# Nanobody substitutions against a Microbacterium winged helix protein

The nanobody covered a mostly helical surface on a winged helix DNA-binding domain-containing protein from Microbacterium. The site combined an alanine-rich patch with acidic and polar side chains on neighbouring helices. Nothing was measured in the lab: every structure and effect was computed.

Target sequence: MSDVARFLPLSHRSPDDVTTPDRRAQIAALLALAAPVFDAASSDRRRAFLDEAGLSRDIGGGAALGEVADEIAQGRRRSIRELTAVTRAYLGLPGDRPPLPFDIAGAVALAAGAKAPFARRAAIAGHTVRATDAGWTFGRGPEISASADDIVAFLTGVSDTPPRRTRIS

Starting nanobody: QVQLVETGGGLVQPGGSLRLSCTASGFTLEIYTTTWYRQAPGKQRELVAVIVAGSSYTNYTDSVRGRFTISRDNTKNMVYLQMNSLKPEDTAVYYCNVASLGSWGQGTQVTVSS

Co-folded model of the target and the binder:
């Protein structure tokens, strides 16, 4: 059993309505991980991140991303939709960023997989999707794989590159 | 006024253990997200672990997952990094950081060698 499977709702209505898990800590963690890259980035890149993350109104005049992270961690409950937005922004940062934490990647992949446009859902339908670095899988059928970051990027629309068939040759 | 101090580094054999400590003065670590970074000679600084403000949520870079544990003792105003099953590639200067305050410690050297 993958670690992600222990967090999946088994008795609930749908993935995005099944529970209202509080995502504050996960969002705060992503913002803290983003902070060194974000703080060093150009004004345009910082603005793009905040717009994508849905945080443009929360950061007036130059508050450090770490401050926003701590405020979110201690503030109101946050939804999977909010976590997904921050995750999309995180994936858009330059390549020095750490990979997504495994629990975050799994939660967002599940939620985005249920809500993705038909073409993206169709690309993974009938396949077992394996995160090569995170050790989780979902779905049934012939295996396709990518890193957890790449799977989430595809399902959330950050990337157009789908997971590929697991190499046999 | 606001200071972070790392301690607990040293020389250890492969497979050994060390516990690093990050001590804060001038503020309470409980309400701040704390991150451990490390930098090996000739390499870029990399994230090791994070513990989120006011929370027990933790996370780790893949190369240390299962071997290292970050924790916080609010009574002592300290954050720890317990490092088990140490490998030569863990050799680095380890830094704690509180990003919201722009605060870094001076670092503590960890050397894993026989």
């Amino acid at each position: 059993m993958s670690d992600v499977a222990r967090f999946l709702p088994l008795s609930h209505r749908s993935p995005d309505d099944v529970t209202t898990p509080d995502r504050r800590a996960q969002i705060a963690a992503l913002l803290a991980l983003a902070a060194p890259v974000f703080d060093a980035a150009s004004s345009d890149r910082r603005r793009a991140f905040l717009d994508e993350a849905g945080l443009s109104r929360d950061i007036g005049g130059g508050a450090a991303l770490g401050e926003v992270a701590d405020e979110i961690a201690q503030g109101r409950r946050r939804s999977i939709r909010e976590l997904t937005a921050v995750t999309r922004a995180y994936l858009g940062l330059p390549g020095d960023r750490p990979p997504l934490p495994f629990d975050i990647a799994g939660a967002v992949a599940l939620a985005a997989g249920a809500k993705a446009p038909f073409a993206r859902r169709a690309a993974i339908a009938g396949h077992t999707v394996r995160a090569t670095d995170a050790g989780w899988t979902f779905g049934r059928g012939p295996e396709i794989s990518a890193s957890a970051d790449d799977i989430v990027a595809f399902l959330t629309g950050v990337s157009d590159t789908p997971p590929r068939r697991t190499r046999i040759s | 006024q606001v200071q972070l101090v790392e301690t607990g580094g040293g020389l250890v054999q492969p497979g050994g253990s060390l516990r690093l400590s990050c001590t804060a003065s001038g503020f309470t670590l409980e309400i701040y997200t704390t991150t451990w970074y490390r930098q090996a000679p000739g390499k870029q600084r990399e994230l090791v672990a994070v513990i989120v403000a006011g929370s027990s949520y933790t996370n780790y870079t893949d190369s240390v997952r299962g071997r290292f544990t970050i924790s916080r003792d609010n009574t002592k105003n300290m954050v720890y990094l317990q490092m088990n099953s140490l490998k030569p590639e863990d050799t680095a200067v380890y830094y704690c950081n509180v990003a919201s305050l722009g605060s870094w410690g001076q670092g503590t050297q960890v050397t894993v060698s026989s």

Residues are numbered sequentially along each chain, without an antibody numbering scheme. Each step was made on, and compared with, the best design so far, called the parent.

## 1. I31L+Y57R+S100A

The binder's Ile31 (CDR1) made a backbone hydrogen bond to target Gln74. Tyr57 (CDR2) lay against target Ala25, Gln26, Ala29 and Asp103, hydrogen bonding to the last. Ser100 (CDR3) touched target Gly66 and Glu67 and hydrogen bonded to Asp70.

The variant was far less likely to bind, by the model, and could not be placed reliably. Losing both the aromatic ring and the serine hydroxyl may have been responsible.

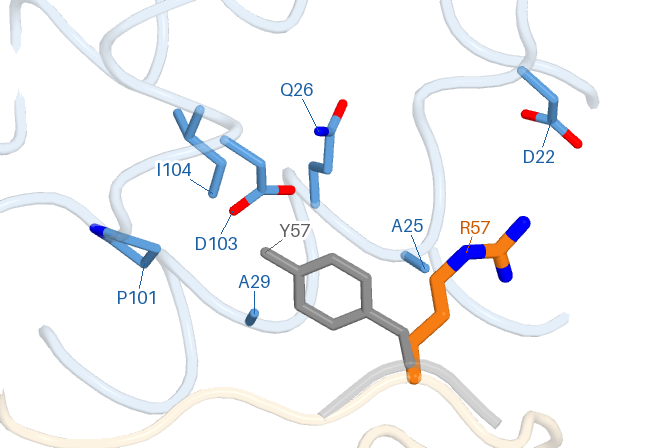
Y57R overlaid on the parent's pose near target Ala25, Gln26, Ala29 and Asp103, with the old side chain gray, the new one orange and target residues blue. The close-ups each come from a single predicted structure, whose polar contacts are dashed; the discussion ignores those that don't recur across predictions.

## 2. V52Q+S55L+Y57K

In CDR2, Val52 rested on target Ala25 and Ala29, Ser55 grazed Ala25, and Tyr57 spanned those alanines, Gln26 and Asp103.

The predicted effect was strongly negative, and no dependable complex emerged. Glutamine and lysine probably made poor covers for the nonpolar alanine patch, though neither was tested alone.

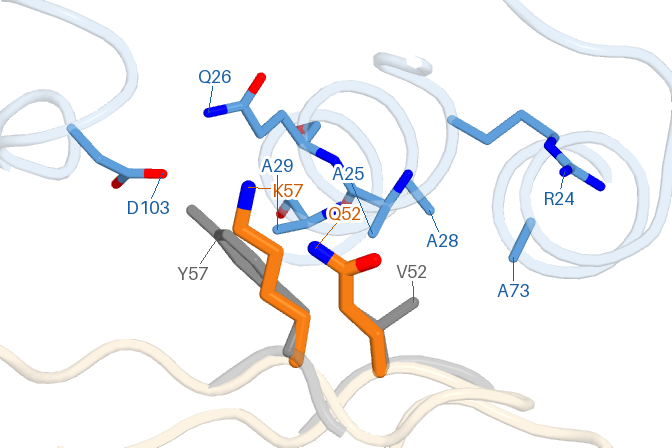
Y57K and V52Q overlaid on the parent's pose near target Ala25, Gln26, Ala29 and Asp103.

## 3. I31H+Y57H+S100L

The binder's Ile31, Tyr57 and Ser100 hydrogen bonded to target Gln74, Asp103 and Asp70, respectively.

The combination was expected to hurt badly, and its binding position was uncertain. Histidine may have been too short to replace tyrosine, and leucine offered Asp70 no side-chain hydrogen bond.

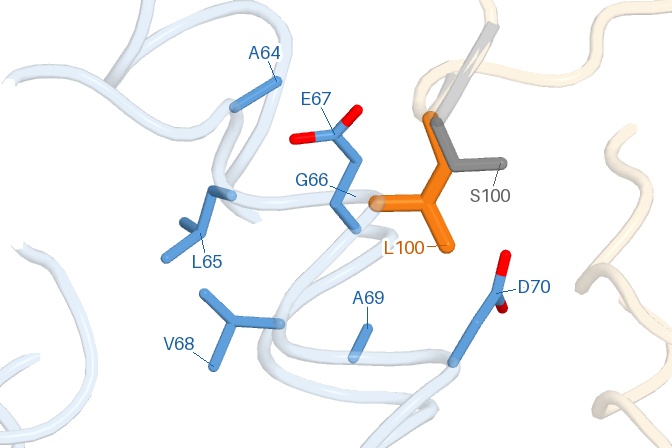
S100L overlaid on the parent's pose near target Gly66, Glu67 and Asp70.

## 4. T33D

The binder's Thr33 (CDR1) hydrogen bonded to target Asp70 through both its backbone and its side chain.

This substitution alone was predicted to be very harmful, leaving no credible arrangement of the chains. It probably failed because a hydroxyl donor became a carboxylate, which would repel Asp70.

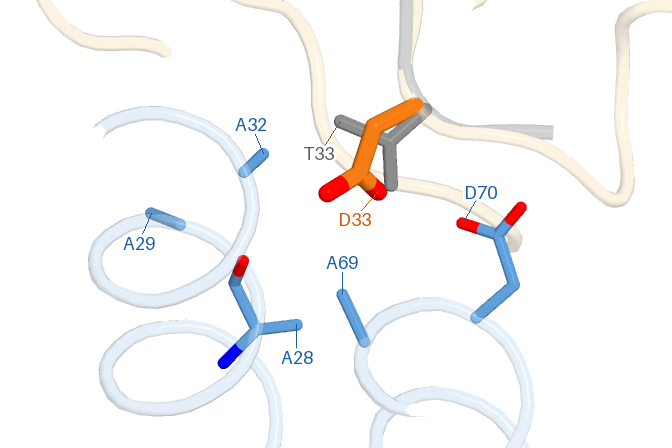
T33D overlaid on the parent's pose near target Ala32, Ala69 and Asp70.

## 5. I31N+A53Y+S100W

The backbone of binder Ile31 bonded to target Gln74, while Ala53 (CDR2) and Ser100 both met target Asp70.

Binding became much less likely, by the model, with no trustworthy structure to inspect. Two large aromatic side chains may have crowded the helix bearing Asp70.

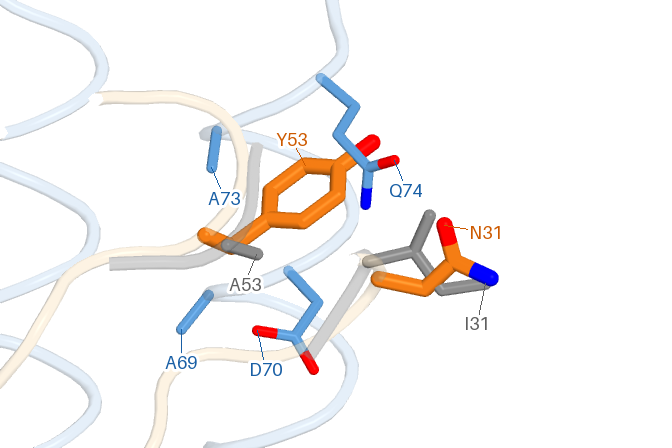
A53Y and I31N overlaid on the parent's pose near target Asp70, Ala73 and Gln74.

## 6. I31T+Y32R+T33E

Along CDR1, Ile31 bonded to target Gln74, Tyr32 brushed Asp70, and Thr33 hydrogen bonded to Asp70.

The predicted effect was severely negative, and the nanobody's placement was unresolved. Glu33 plausibly repeated the charge conflict of step 4, although its partners may have contributed.

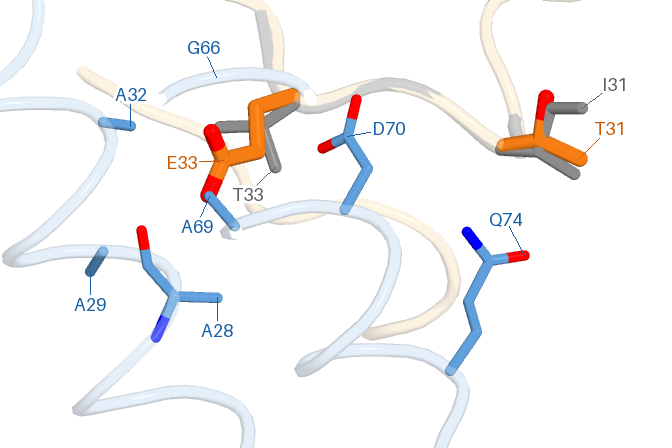
T33E and I31T overlaid on the parent's pose near target Asp70 and Gln74.

## 7. T33N+Y57V+S100A

The hydroxyls of binder Thr33 and Ser100 bonded to target Asp70, and that of Tyr57 to Asp103.

Together the substitutions were expected to hurt greatly, and they gave no reliable complex. All three hydroxyls were gone, so trouble could have arisen without any added negative charge.

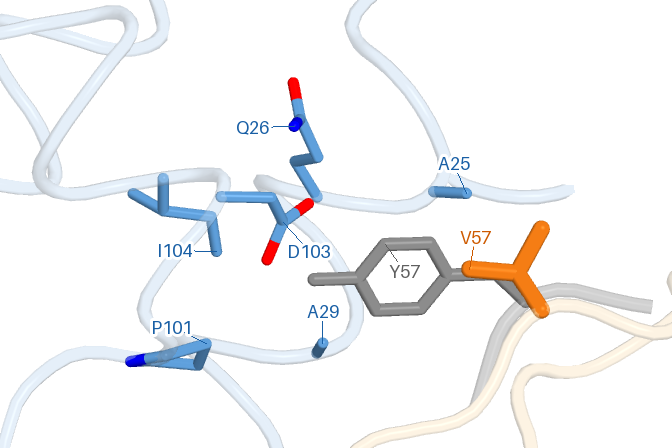
Y57V overlaid on the parent's pose near target Ala25, Gln26, Ala29 and Asp103.

## 8. Y32R+V52S+S100R

Binder Tyr32 lightly touched target Asp70, Val52 covered Ala25 and Ala29, and Ser100 met Gly66, Glu67 and Asp70.

This set was predicted to be very harmful. Arg32 formed a salt bridge with target Asp70 and Arg100 with Glu67, and binder Ile31 gained contact with Gln74. However, Ser52 only skimmed Ala25, binder Thr33 lost a hydrogen bond to Asp70, and Ala53 lost its contact there. The charge pairs apparently could not compensate for the poorer close fit.

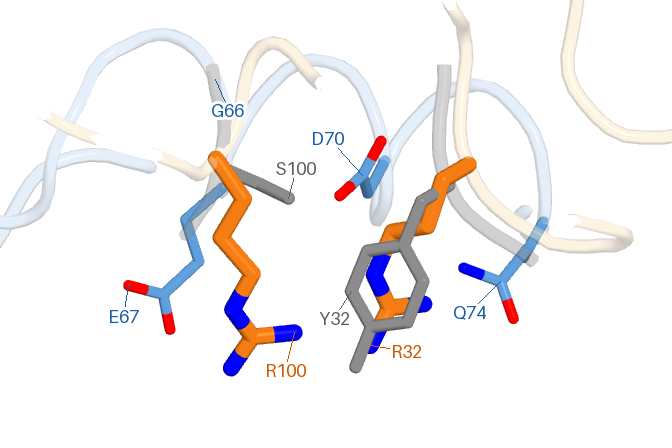
S100R and Y32R with target Gly66, Glu67, Asp70 and Gln74.

## 9. S100H

Binder Ser100 sat against target Gly66 and Glu67 and hydrogen bonded to Asp70.

The variant was more likely to bind, by the model, and became the parent. His100 kept those interactions and also lay against Asp70. Its ring probably added contact area while still supplying a donor to this acidic surface.

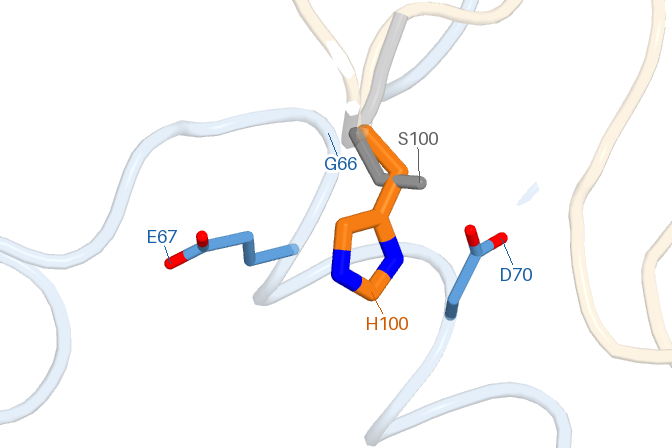
S100H with target Gly66, Glu67 and Asp70.

## 10. I31H+T35I+N59V

Binder Ile31 made its backbone bond to target Gln74, Thr35 (CDR1) grazed Ala32 and Leu33, and Asn59 (CDR2) hydrogen bonded to Asp103.

The predicted effect was positive, and all three substitutions were carried forward. His31 kept the backbone bond and added a side-chain hydrogen bond to Gln74. Val59 traded the Asp103 bond for nonpolar contact with target Pro101, while Ile35 only brushed Ala32. Either new interaction could have helped, but neither was isolated. The presence of I31H here suggested that the trouble in step 3 lay with its partners.

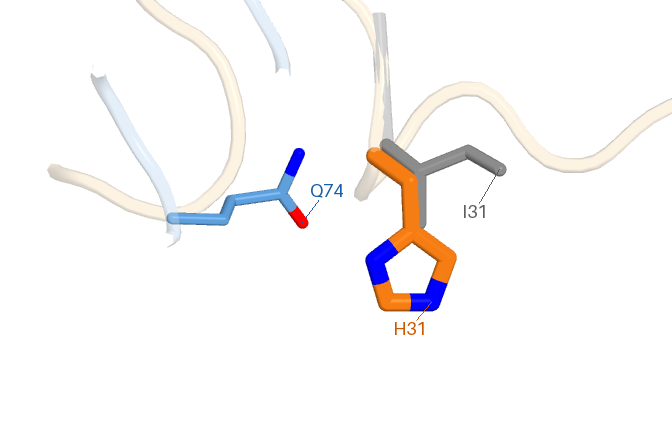
I31H with target Gln74.

## 11. V50T

In the new parent, Val50 (CDR2) had only marginal contact with target Leu33.

The substitution was expected to hurt and was dropped. Thr50 touched Leu33 just as lightly, so the contacts did not explain the result. A hydroxyl may have been unwelcome in nonpolar surroundings.

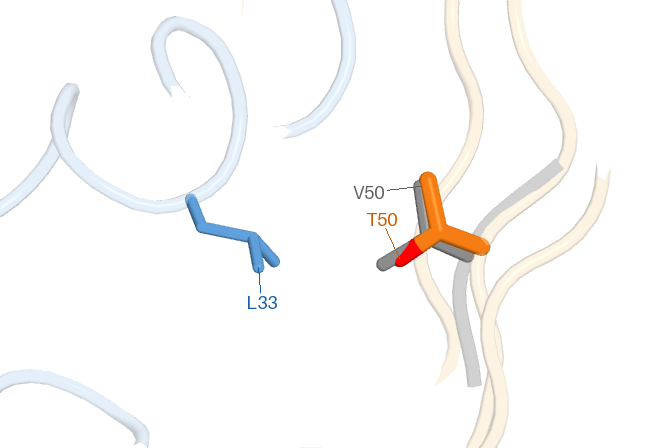
V50T with target Leu33.

## 12. A99G

Binder Ala99 (CDR3) rested on target Gly66.

The change was predicted to be harmless but brought no clear gain, so the parent was kept. Gly99 made no persistent target contact, suggesting that the methyl group contributed little.

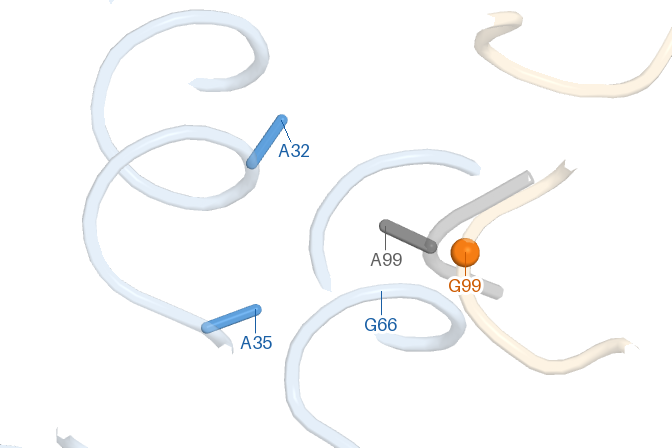
A99G with target Ala32, Ala35 and Gly66.

## 13. T33R+I35P+Y57L

Binder Thr33 bonded to target Asp70, Ile35 skimmed Ala32, and Tyr57 covered the alanine patch and bonded to Asp103.

By the model, this variant was far less likely to bind, and its position was undetermined. Arginine may have been too long despite its complementary charge, proline may have distorted the strand, and leucine lacked tyrosine's hydroxyl.

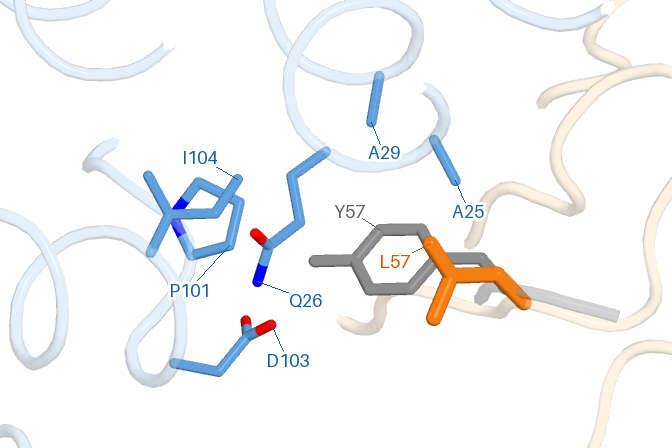
Y57L overlaid on the parent's pose near target Ala25, Gln26, Ala29 and Asp103.

## 14. T33I+V52A+A53V

Binder Thr33 hydrogen bonded to target Asp70, Ala53 touched the same residue, and Val52 lay on Ala25 and Ala29.

A large negative effect was predicted, with no convincing complex. Likely causes were nonpolar bulk beside Asp70, the missing hydroxyl and thinner coverage of the alanines.

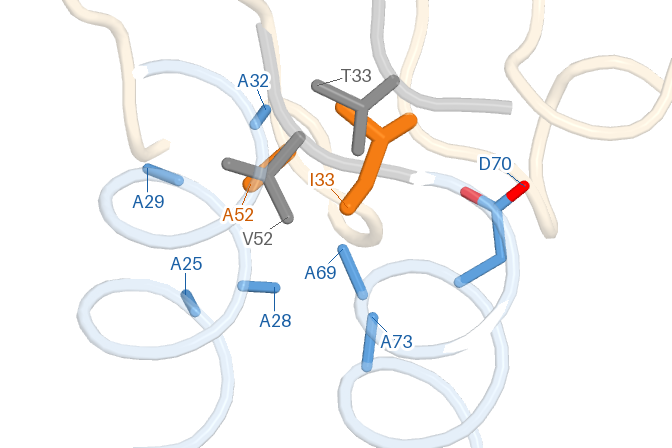
T33I and V52A with target Ala25, Ala29 and Asp70.

## 15. A53S+V59N+H100S

In the parent, Ala53 touched target Asp70, Val59 touched Pro101, and His100 now lay against Glu67.

These substitutions were predicted to be very harmful and were not kept. Ser53 hydrogen bonded to target Asp70 and Gln74, Asn59 regained Asp103, and Ser100 touched Gly66 and Glu67. Binder Gln44 also gained a bond to target Asp96, but His31 lost one to Gln74. Undoing the earlier substitutions at 59 and 100 probably cost something, and Ser53 may have competed with His31 for Gln74.

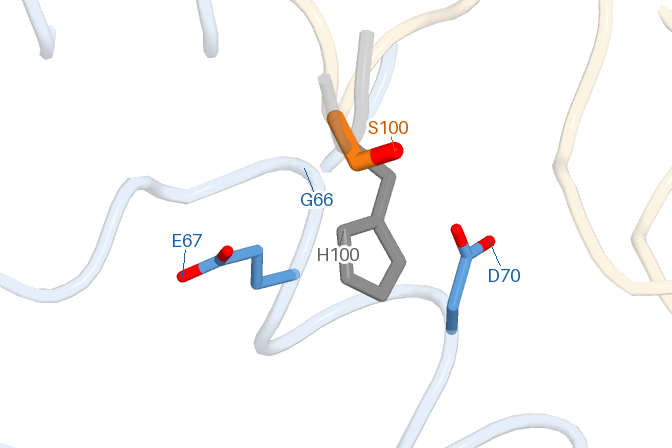
H100S with target Gly66, Glu67 and Asp70.

## The best design

The step 10 design, carrying I31H+T35I+N59V+S100H, was the best overall. It had a confidently modelled interface and was far more likely to bind than the start, by the model.

Final nanobody: QVQLVETGGGLVQPGGSLRLSCTASGFTLEHYTTIWYRQAPGKQRELVAVIVAGSSYTVYTDSVRGRFTISRDNTKNMVYLQMNSLKPEDTAVYYCNVAHLGSWGQGTQVTVSS

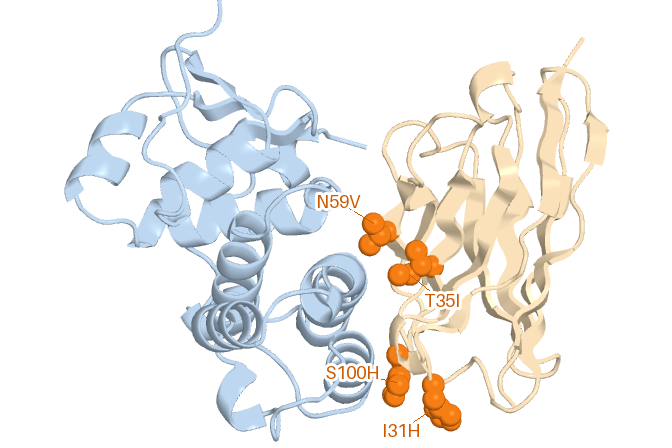
The final complex, with the target pale blue, the binder pale orange and side chains that differ from the start as orange spheres.

## What the predictions favored

The predictions favored a close fit around target Asp70, with the binder's Thr33 supplying hydrogen bonds and a small Ala53 alongside. Histidine suited binder position 100 by target Glu67, the only gain traced to a single substitution. His31 bonding to target Gln74 and Val59 against Pro101 were favored as a set with Ile35.

On the alanine patch, the preferred cover was nonpolar Val52 with aromatic Tyr57, whose hydroxyl reached target Asp103. Every variant replacing either fared badly, though always with other substitutions present. Binder framework residues Leu47 and Arg65 extended the interface to target Leu33 and Phe102. Position 50 preferred valine to threonine, while 99 tolerated glycine.

The clearest thing to avoid was an acid at binder position 33. The predictions also weighed against combinations that added bulk at 53, or that gained salt bridges and hydrogen bonds at the expense of existing contacts with target Asp70 and Gln74.